Substitutions in a minibinder against a YCII-related protein

The target was a YCII-related domain-containing protein from Alphaproteobacteria.

Target sequence: MAMKTFLALYMGSDTPMDPSSLSDETKTKGMAAWGQWMADHAAAVVDGGGPLGKTKKTGADGVSDIRNRVAGYVIVRAESHEAAAAMFENHPHFAIFPGDSVEIMERLPVPGQG

Starting binder sequence: GRRRERRLRKLQRLARNLKALMLMYFSPYGNDNQDGPKSESLKKWIEEAREFAREFERELLEKFAEEEEEEE

The predicted pose of the binder on its target:
């Protein structure tokens, strides 16, 4: 069946995270769970993603610095939006590390790209 | 073969992506002017994440090899 491509955004909280507040246990469990997630879904991952930095907004009134809480991303393929969202159930981003959520949206196909 | 090599290269890229993603939790968001101990803690964390990424890559490659043996 046709696979669709999705952008998944790792959303942070609205307060900056203090790395010194994470216990060694949390770091170890979180890293292991992230590794397991990536291993479990490796075939579906299109772009393994990465962390994202500060945000500049370019609009009609020029350039400004804003916060949108997007901390990182990954791109995956799945049969449906529901299947893509299910990949991130209980994800260590928010289940172990103090991330907020993962937001998943389809990268709509480009017409005529075969 | 070439299929195995392509899978291994993908897993290696994913291990590097994982290492970078850990910065989401250990880098001060929205402030590039870090002073003092936070910078040293981040350097230590990056080194720990590098070791984790090597172990992660090894575990993925072992799992992948086991799957190929079962398919044959």
């Amino acid at each position: 069946m046709a696979m669709k491509t999705f952008l998944a955004l790792y959303m942070g909280s609205d307060t900056p995270m203090d790395p010194s507040s994470l216990s060694d246990e949390t770091k170890t469990k979180g890293m292991a769970a992230w590794g397991q997630w990536m291993a479990d879904h490796a075939a579906a991952v299109v772009d393994g993603g990465g962390p994202l930095g500060k945000t500049k907004k370019t609009g009609a009134d020029g350039v400004s610095d804003i916060r949108n809480r997007v901390a990182g991303y990954v791109i995956v393929r799945a049969e449906s939006h529901e299947a893509a969202a299910a990949m991130f159930e209980n994800h260590p981003h928010f289940a172990i590390f103090p991330g907020d959520s993962v937001e998943i949206m389809e990268r709509l196909p480009v017409p005529g790209q075969g | 073969g070439r299929r195995r090599e392509r899978r291994l290269r993908k897993l290696q890229r994913l291990a590097r992506n994982l290492k970078a993603l850990m910065l989401m939790y250990f880098s001060p968001y929205g402030n590039d002017n870090q002073d003092g101990p936070k910078s040293e803690s981040l350097k230590k964390w990056i080194e720990e994440a590098r070791e984790f990424a090597r172990e992660f890559e090894r575990e993925l490659l072992e799992k992948f090899a086991e799957e190929e043996e079962e398919e044959e």

All structures and binding outcomes described here were predicted by computation, and none was measured.

1. F52L had essentially no effect on predicted binding. In the binder's second helix, F52 had rested against target M31 and A32, and the leucine kept only M31. A smaller hydrophobic side chain apparently served about as well here. The starting design remained the baseline, the design on which the next step was built.

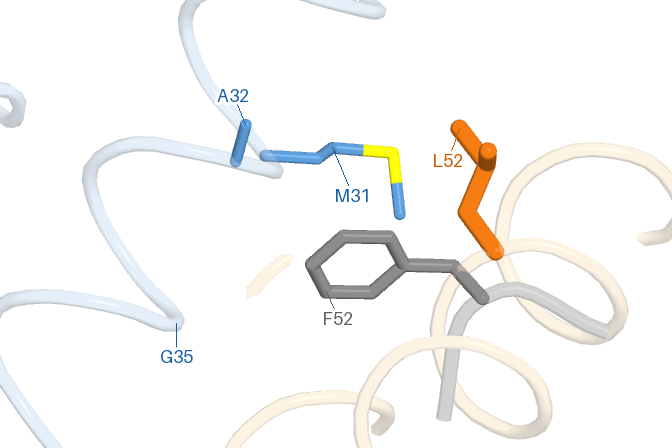
F52L beside target M31, A32 and G35, with the old side chain in gray, the new one in orange and target residues in blue. Only one of the repeated predictions is pictured each time, with dashes for its possible hydrogen bonds; only those that persist from model to model count as bonds in the text.

2. With M24A, the binder ended up binding far worse in the prediction. M24, on its first helix, had reached among target Y10, W34, P51 and A71, and the alanine variant could not be placed reliably on the target. A methyl group probably left empty a hydrophobic space that the long, flexible methionine had filled. The substitution was dropped.

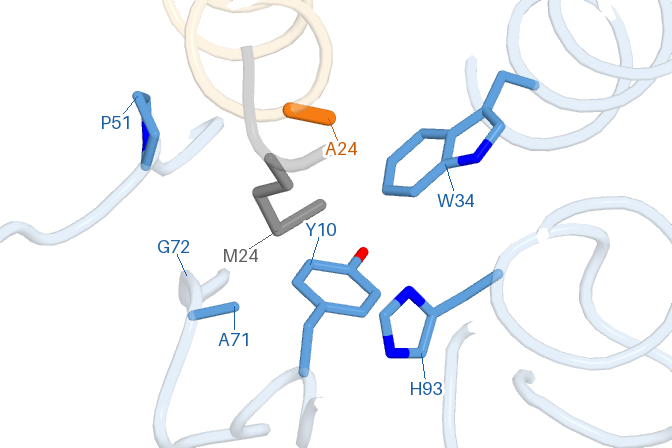
M24A, laid onto the earlier design's pose, with target Y10, W34, P51 and A71.

3. The computed affinity of K10E/Y25H/F26W fell far below the baseline, and no dependable pose emerged. On the binder's first helix, K10 had hydrogen-bonded to the backbone of target A42 and V45, Y25 had hydrogen-bonded to target W34 and H93, and F26 had lain against target P19, L22 and K27. Glutamate cannot replace lysine as a donor, but either altered ring could also have been responsible.

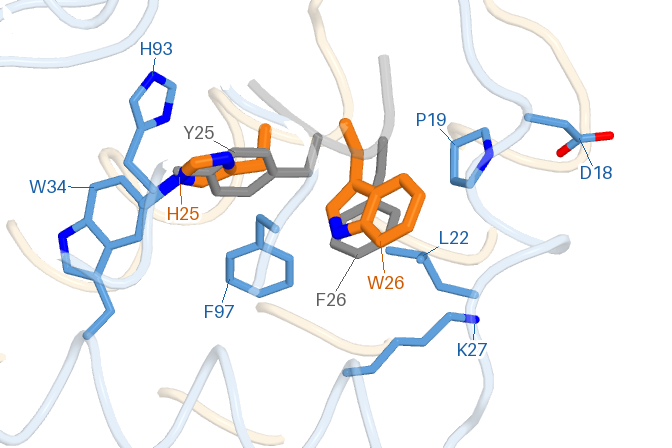
Y25H and F26W with target P19, L22, K27, W34 and H93.

4. For F56M, the predicted result was parity with the baseline. On the binder's second helix, methionine lay over target G35 just as phenylalanine had. Glycine leaves a flat spot on a helix, and either nonpolar side chain seemed able to cover it. The baseline kept F56.

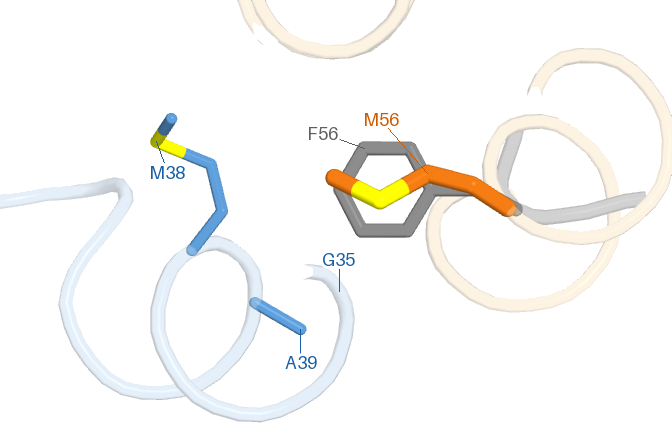
F56M with target G35, M38 and A39.

5. A20N/L21A/K63M gave a large loss in predicted affinity and no credible complex. Binder A20 had sat against target P51 and binder L21 against target Y10, W34 and G50, while binder K63 only grazed target Q36. Trimming the leucine and putting a polar amide beside the proline were both plausible causes, which this step could not separate.

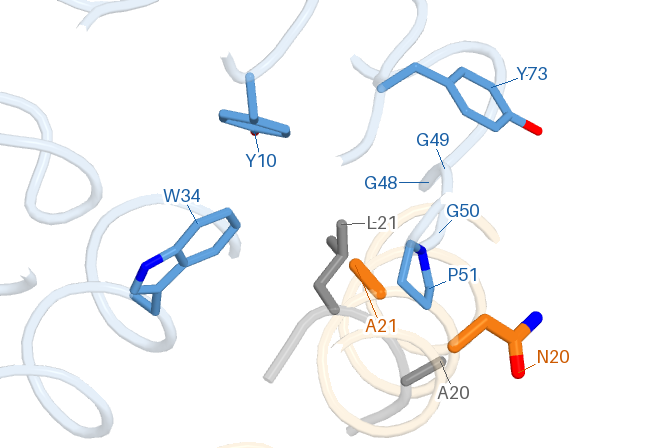
L21A and A20N, laid onto the earlier design's pose, with target Y10, W34, G50 and P51.

6. Following L18Q/Y25F/A49N, modelled binding was sharply reduced, and the binder's placement became uncertain. Its L18 had contacted target W34, and its A49 had been just within reach of target M31. Both became polar beside hydrophobic partners, while binder Y25 lost the hydroxyl available for bonding to target W34 and H93. Any of these changes might have contributed.

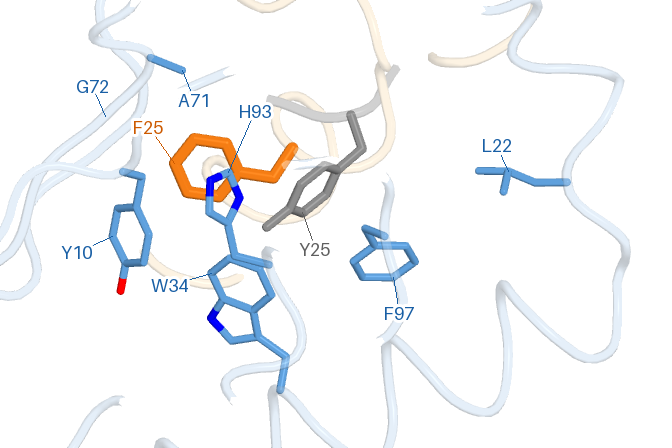
Y25F with target W34, H93 and F97.

7. Y25P left predicted binding about where it was. The proline gave up the hydrogen bonds to target W34 and H93 and settled against target F97, P98 and G99. Elsewhere, binder F26 reached target P98, binder D35 formed a salt bridge with target K54 and binder S39 hydrogen-bonded to target D18, although binder N17 slipped off target G48. The new contacts may have offset the losses, so the tyrosine did not appear indispensable here. The baseline nevertheless retained it.

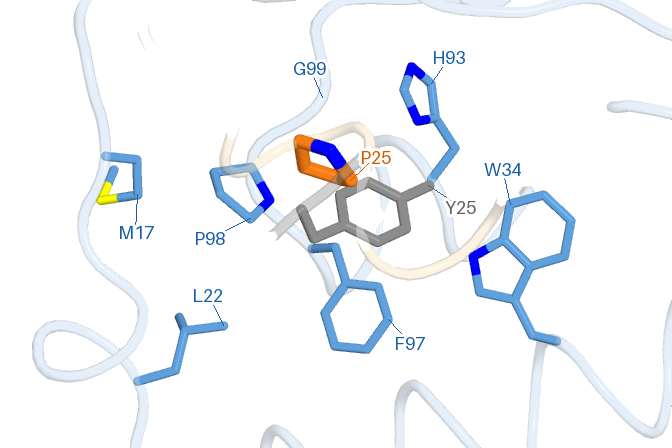
Y25P with target W34, H93, F97, P98 and G99.

8. As for K10D/N17L/N31D, the binder was predicted to bind far worse, with no well-defined pose. Its K10 had bonded to the target backbone at A42 and V45, and its N17 at G49, and neither replacement side chain could donate such bonds. Its loop residue N31 had only brushed target K54. Lost backbone bonds were a reasonable explanation, though no substitution was tested alone.

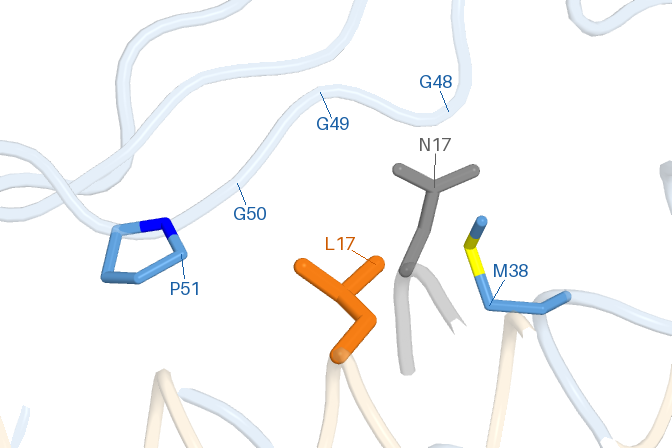
N17L with target G48, G49, G50 and P51.

9. In silico, the affinity of G30R/D32F/F52W was on par with the baseline. In the binder's loop, position 30 still had no lasting contact and F32 only skimmed target K54. Binder W52 lay against target K27 and M31 instead of M31 and A32, while binder W45 lost K27. Contacts seemed to have been traded with little net benefit, and the substitutions were not kept.

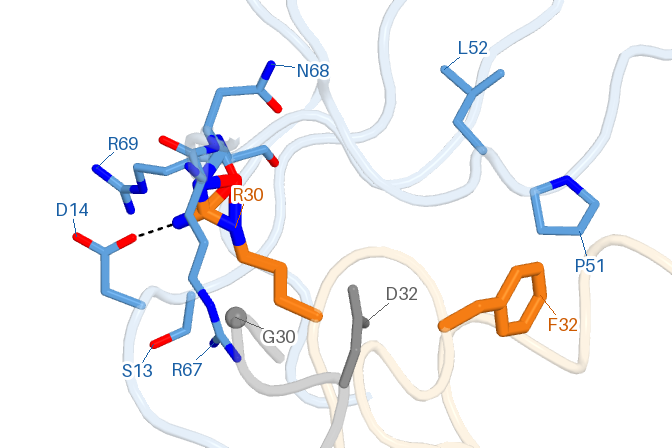
G30R and D32F, with the old binder laid onto the new pose, near target L52, R67, N68 and R69.

10. For L21V/Y25Q/K63E, the calculation returned a heavy loss relative to the baseline and no trustworthy pose. Valine is shorter than leucine and less suited to a helix, so it may have fitted poorly against target Y10, W34 and G50. Glutamine removed the ring that had met target W34, H93 and F97. Binder K63 had been peripheral, but its part could not be excluded.

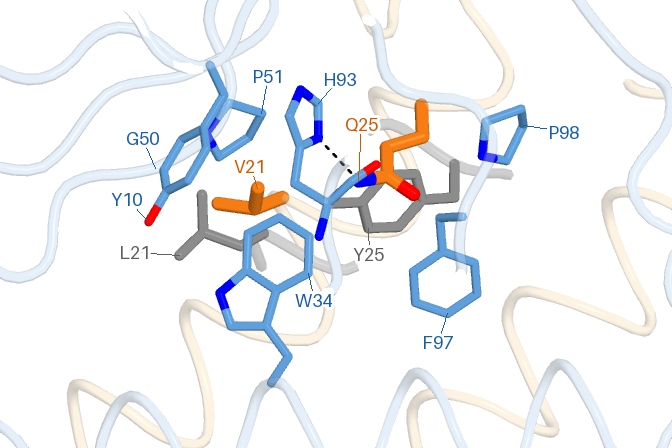
Y25Q and L21V with target Y10, W34, G50, H93 and F97.

11. F56W produced a large gain in predicted affinity. Where phenylalanine had covered only target G35, tryptophan spread across G35, M38 and A39 and hydrogen-bonded to the G35 backbone. Binder F52 also came to rest on that glycine. Since methionine had made no difference at binder position 56, the benefit probably came from the indole's broad face and its NH donor. This variant became the baseline.

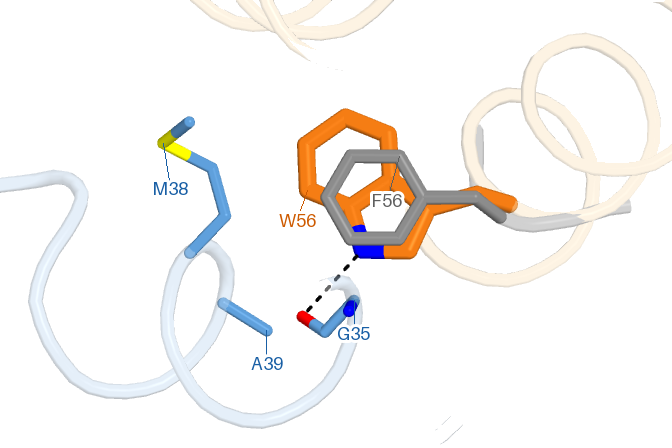
F56W with target G35, M38 and A39.

12. F52W greatly weakened predicted binding relative to the new baseline. The tryptophan kept the phenylalanine's contacts with target M31 and G35 and added A32, so the contacts did not explain the loss. It had been tolerated among the substitutions of step 9, when the binder still had F56, and two bulky indoles a helical turn apart may have been harder to accommodate.

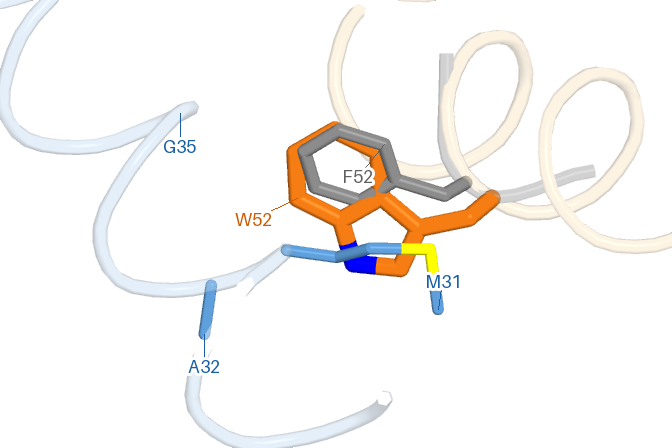
F52W with target M31, A32 and G35.

13. With M24A, now in the binder carrying W56, modelled binding again ended up far worse. Without the methionine that had met target Y10, W34, P51 and A71, no reliable pose was found. The better fit of the second helix apparently could not make up for this gap at the first.

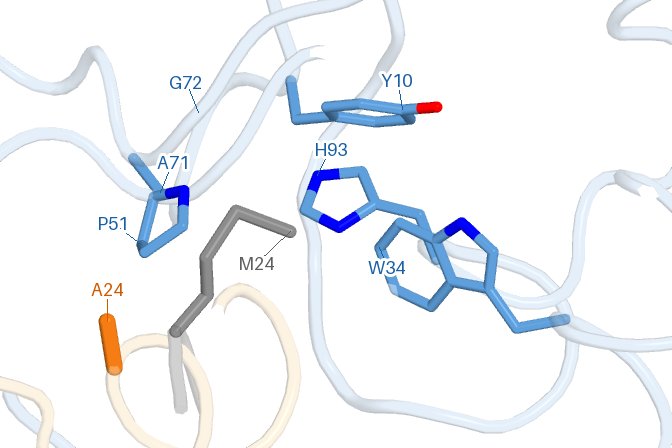
M24A with target Y10, W34, P51 and A71.

14. The computed affinity of P28Y declined steeply from the baseline, and the variant had no convincing placement. P28, in the binder's loop, had made no persistent contact with the target, so no lost contact of its own accounted for this. Proline restricts the backbone and may have held the turn out of the first helix, or the tyrosine may simply have been too large.

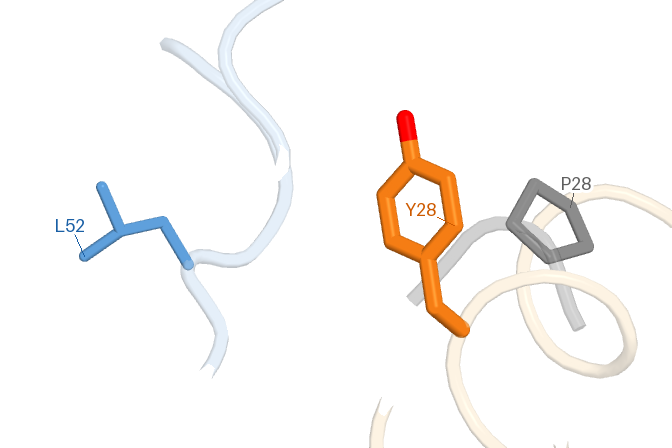
P28Y with target L52.

15. For N17S/L21M/F52V, the predicted result was a large loss against the baseline. Binder S17 preserved the contacts with target G48 and G49, and binder M21 kept the leucine's partners while adding G49. Binder V52 held target M31 but lost G35. Amid gains elsewhere, binder F26 left target P19, binder W45 left target F97, and the salt bridge from binder E48 to target K27 broke. The packing seemed to have rearranged unfavorably, with no single cause identifiable.

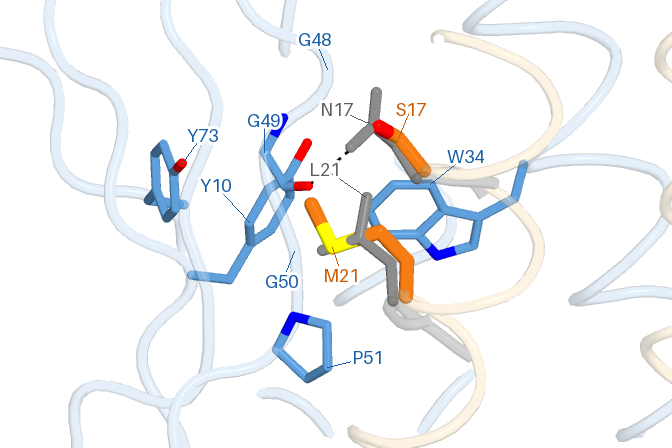
L21M and N17S with target Y10, W34, G48, G49 and G50.

16. Following N17S/N31R/E48D, predicted binding was enhanced. Binder N31 had hydrogen-bonded to the backbone of target N68, whereas arginine bonded to the backbone of both N68 and V70 and lay along target L52 and G53. Binder S17 kept the asparagine's contacts, and binder D48 gave up the salt bridge to target K27. The binder's L18, F26 and S39 also gained contacts with target G35, M17 and D18, respectively. Arginine's reach and multiple donors made it a likely contributor, although it was not tested alone. All three substitutions entered the baseline.

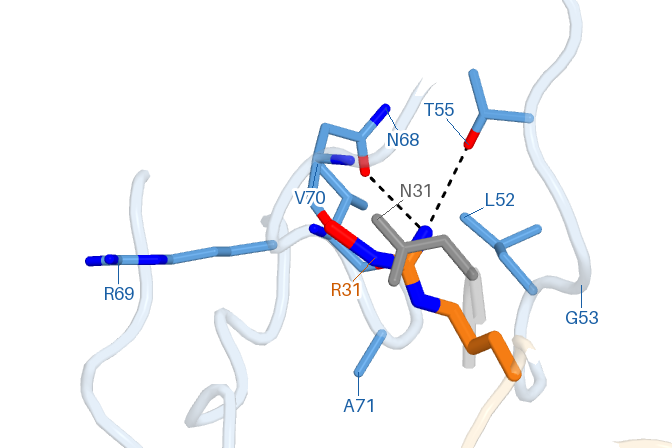
N31R with target L52, G53, N68 and V70.

17. F26M/R31M/W45Y markedly weakened modelled binding, and the pose shifted. The methionine at binder position 26 met target K27 and M31 in place of M17, D18, P19 and L22. The one at binder position 31 touched target A71 and lacked the arginine's backbone bonds. Binder Y45 kept none of the tryptophan's contacts with target P19, K27, M31 and F97, and binder S39 and S41 released target D18. Several neighboring supports had probably failed together.

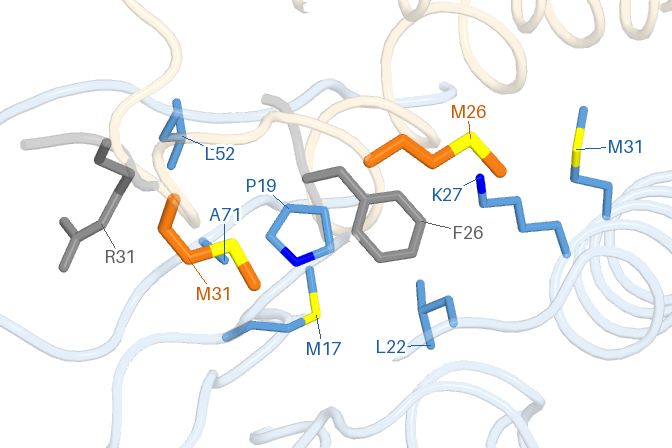
R31M and F26M with target M17, P19, L22, K27, M31, L52 and A71.

18. As for Y25P/F26L/L42A, the binder came out far worse than the baseline in the prediction. Its P25 touched target P19 and F97 but lost the bonds to W34 and H93, its L26 retained only target P19, and its A42 withdrew from that proline. The binder's serines again lost their bonds to target D18. Y25P alone had been tolerated in the starting design, so the loss may have reflected the two smaller hydrophobic side chains, the combination or the changed baseline.

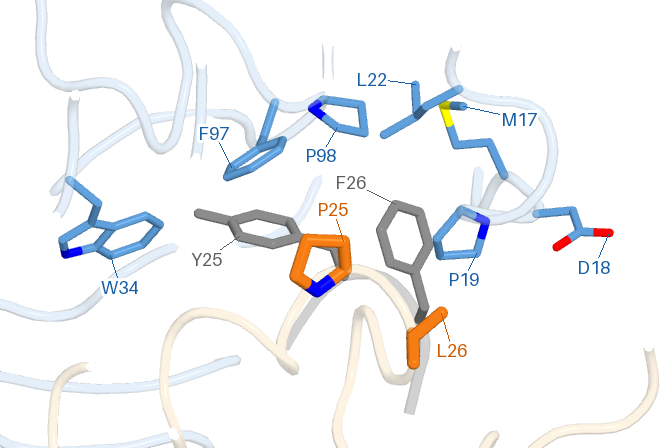
Y25P and F26L with target M17, D18, P19, L22, W34 and F97.

19. In silico, the affinity of S17K/R31L/D32E dropped far below the baseline, leaving no dependable pose. Lysine put a long, charged side chain where serine had fitted against target G48 and G49, and leucine could not reproduce the arginine's bonds to target N68 and V70. Binder D32 had formed a salt bridge with target R67, and glutamate kept the charge but changed the reach. Their separate effects remained unresolved.

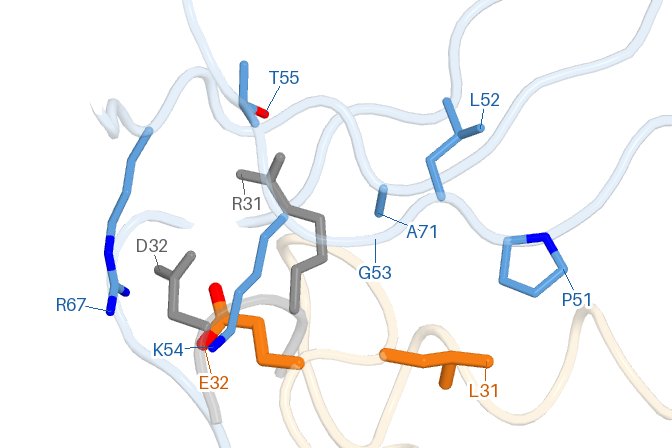
R31L and D32E with target L52, G53, K54 and R67.

The best design overall was the baseline from step 16, which carried N17S/N31R/E48D/F56W. It was predicted to bind far better than the starting design, and its interface was modelled with confidence.

Final binder sequence: GRRRERRLRKLQRLARSLKALMLMYFSPYGRDNQDGPKSESLKKWIEDAREFAREWERELLEKFAEEEEEEE

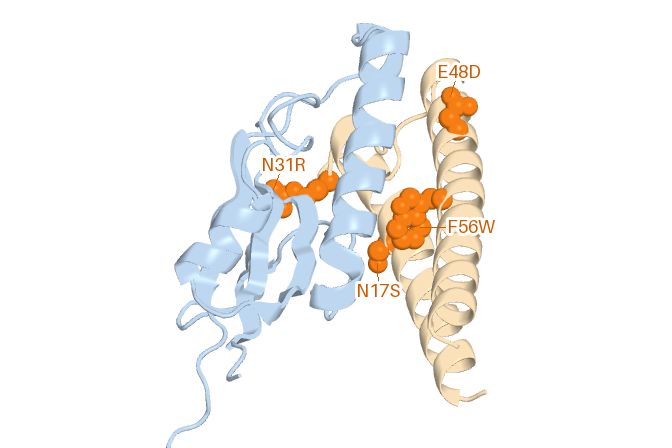
The whole final complex, with the target in pale blue, the binder in pale orange and the side chains that differ from the start as orange spheres.

The predictions favored a hydrophobic face on the binder's first helix, with L18, A20, L21, M22 and M24 covering the target around Y10, W34 and P51. The case for a long nonpolar side chain was clearest at binder M24. Beside this face, binder K10 and a small polar residue at position 17 bonded to the target backbone. Binder Y25 engaged target W34 and H93, though proline could replace it in one setting, while binder F26, L42 and W45 gathered around target P19 and binder S39 and S41 bonded to target D18.

On the second helix, the predictions favored tryptophan at binder position 56, lying over target G35, M38 and A39, with phenylalanine beside it at 52. In the binder's loop, they favored keeping P28, and the preferred combination had R31 reaching the target backbone at N68 and V70 and D32 pairing with target R67. The changes to avoid in the binder were cutting M24 back to alanine, putting tyrosine at 28 and adding W52 next to W56. With less certainty, because the substitutions came in groups, the predictions also argued against acidic residues at 10, bulky ones at 17, polar ones at 18 or 20, nonpolar ones at 31, and smaller side chains at 21, 26, 42 or 45.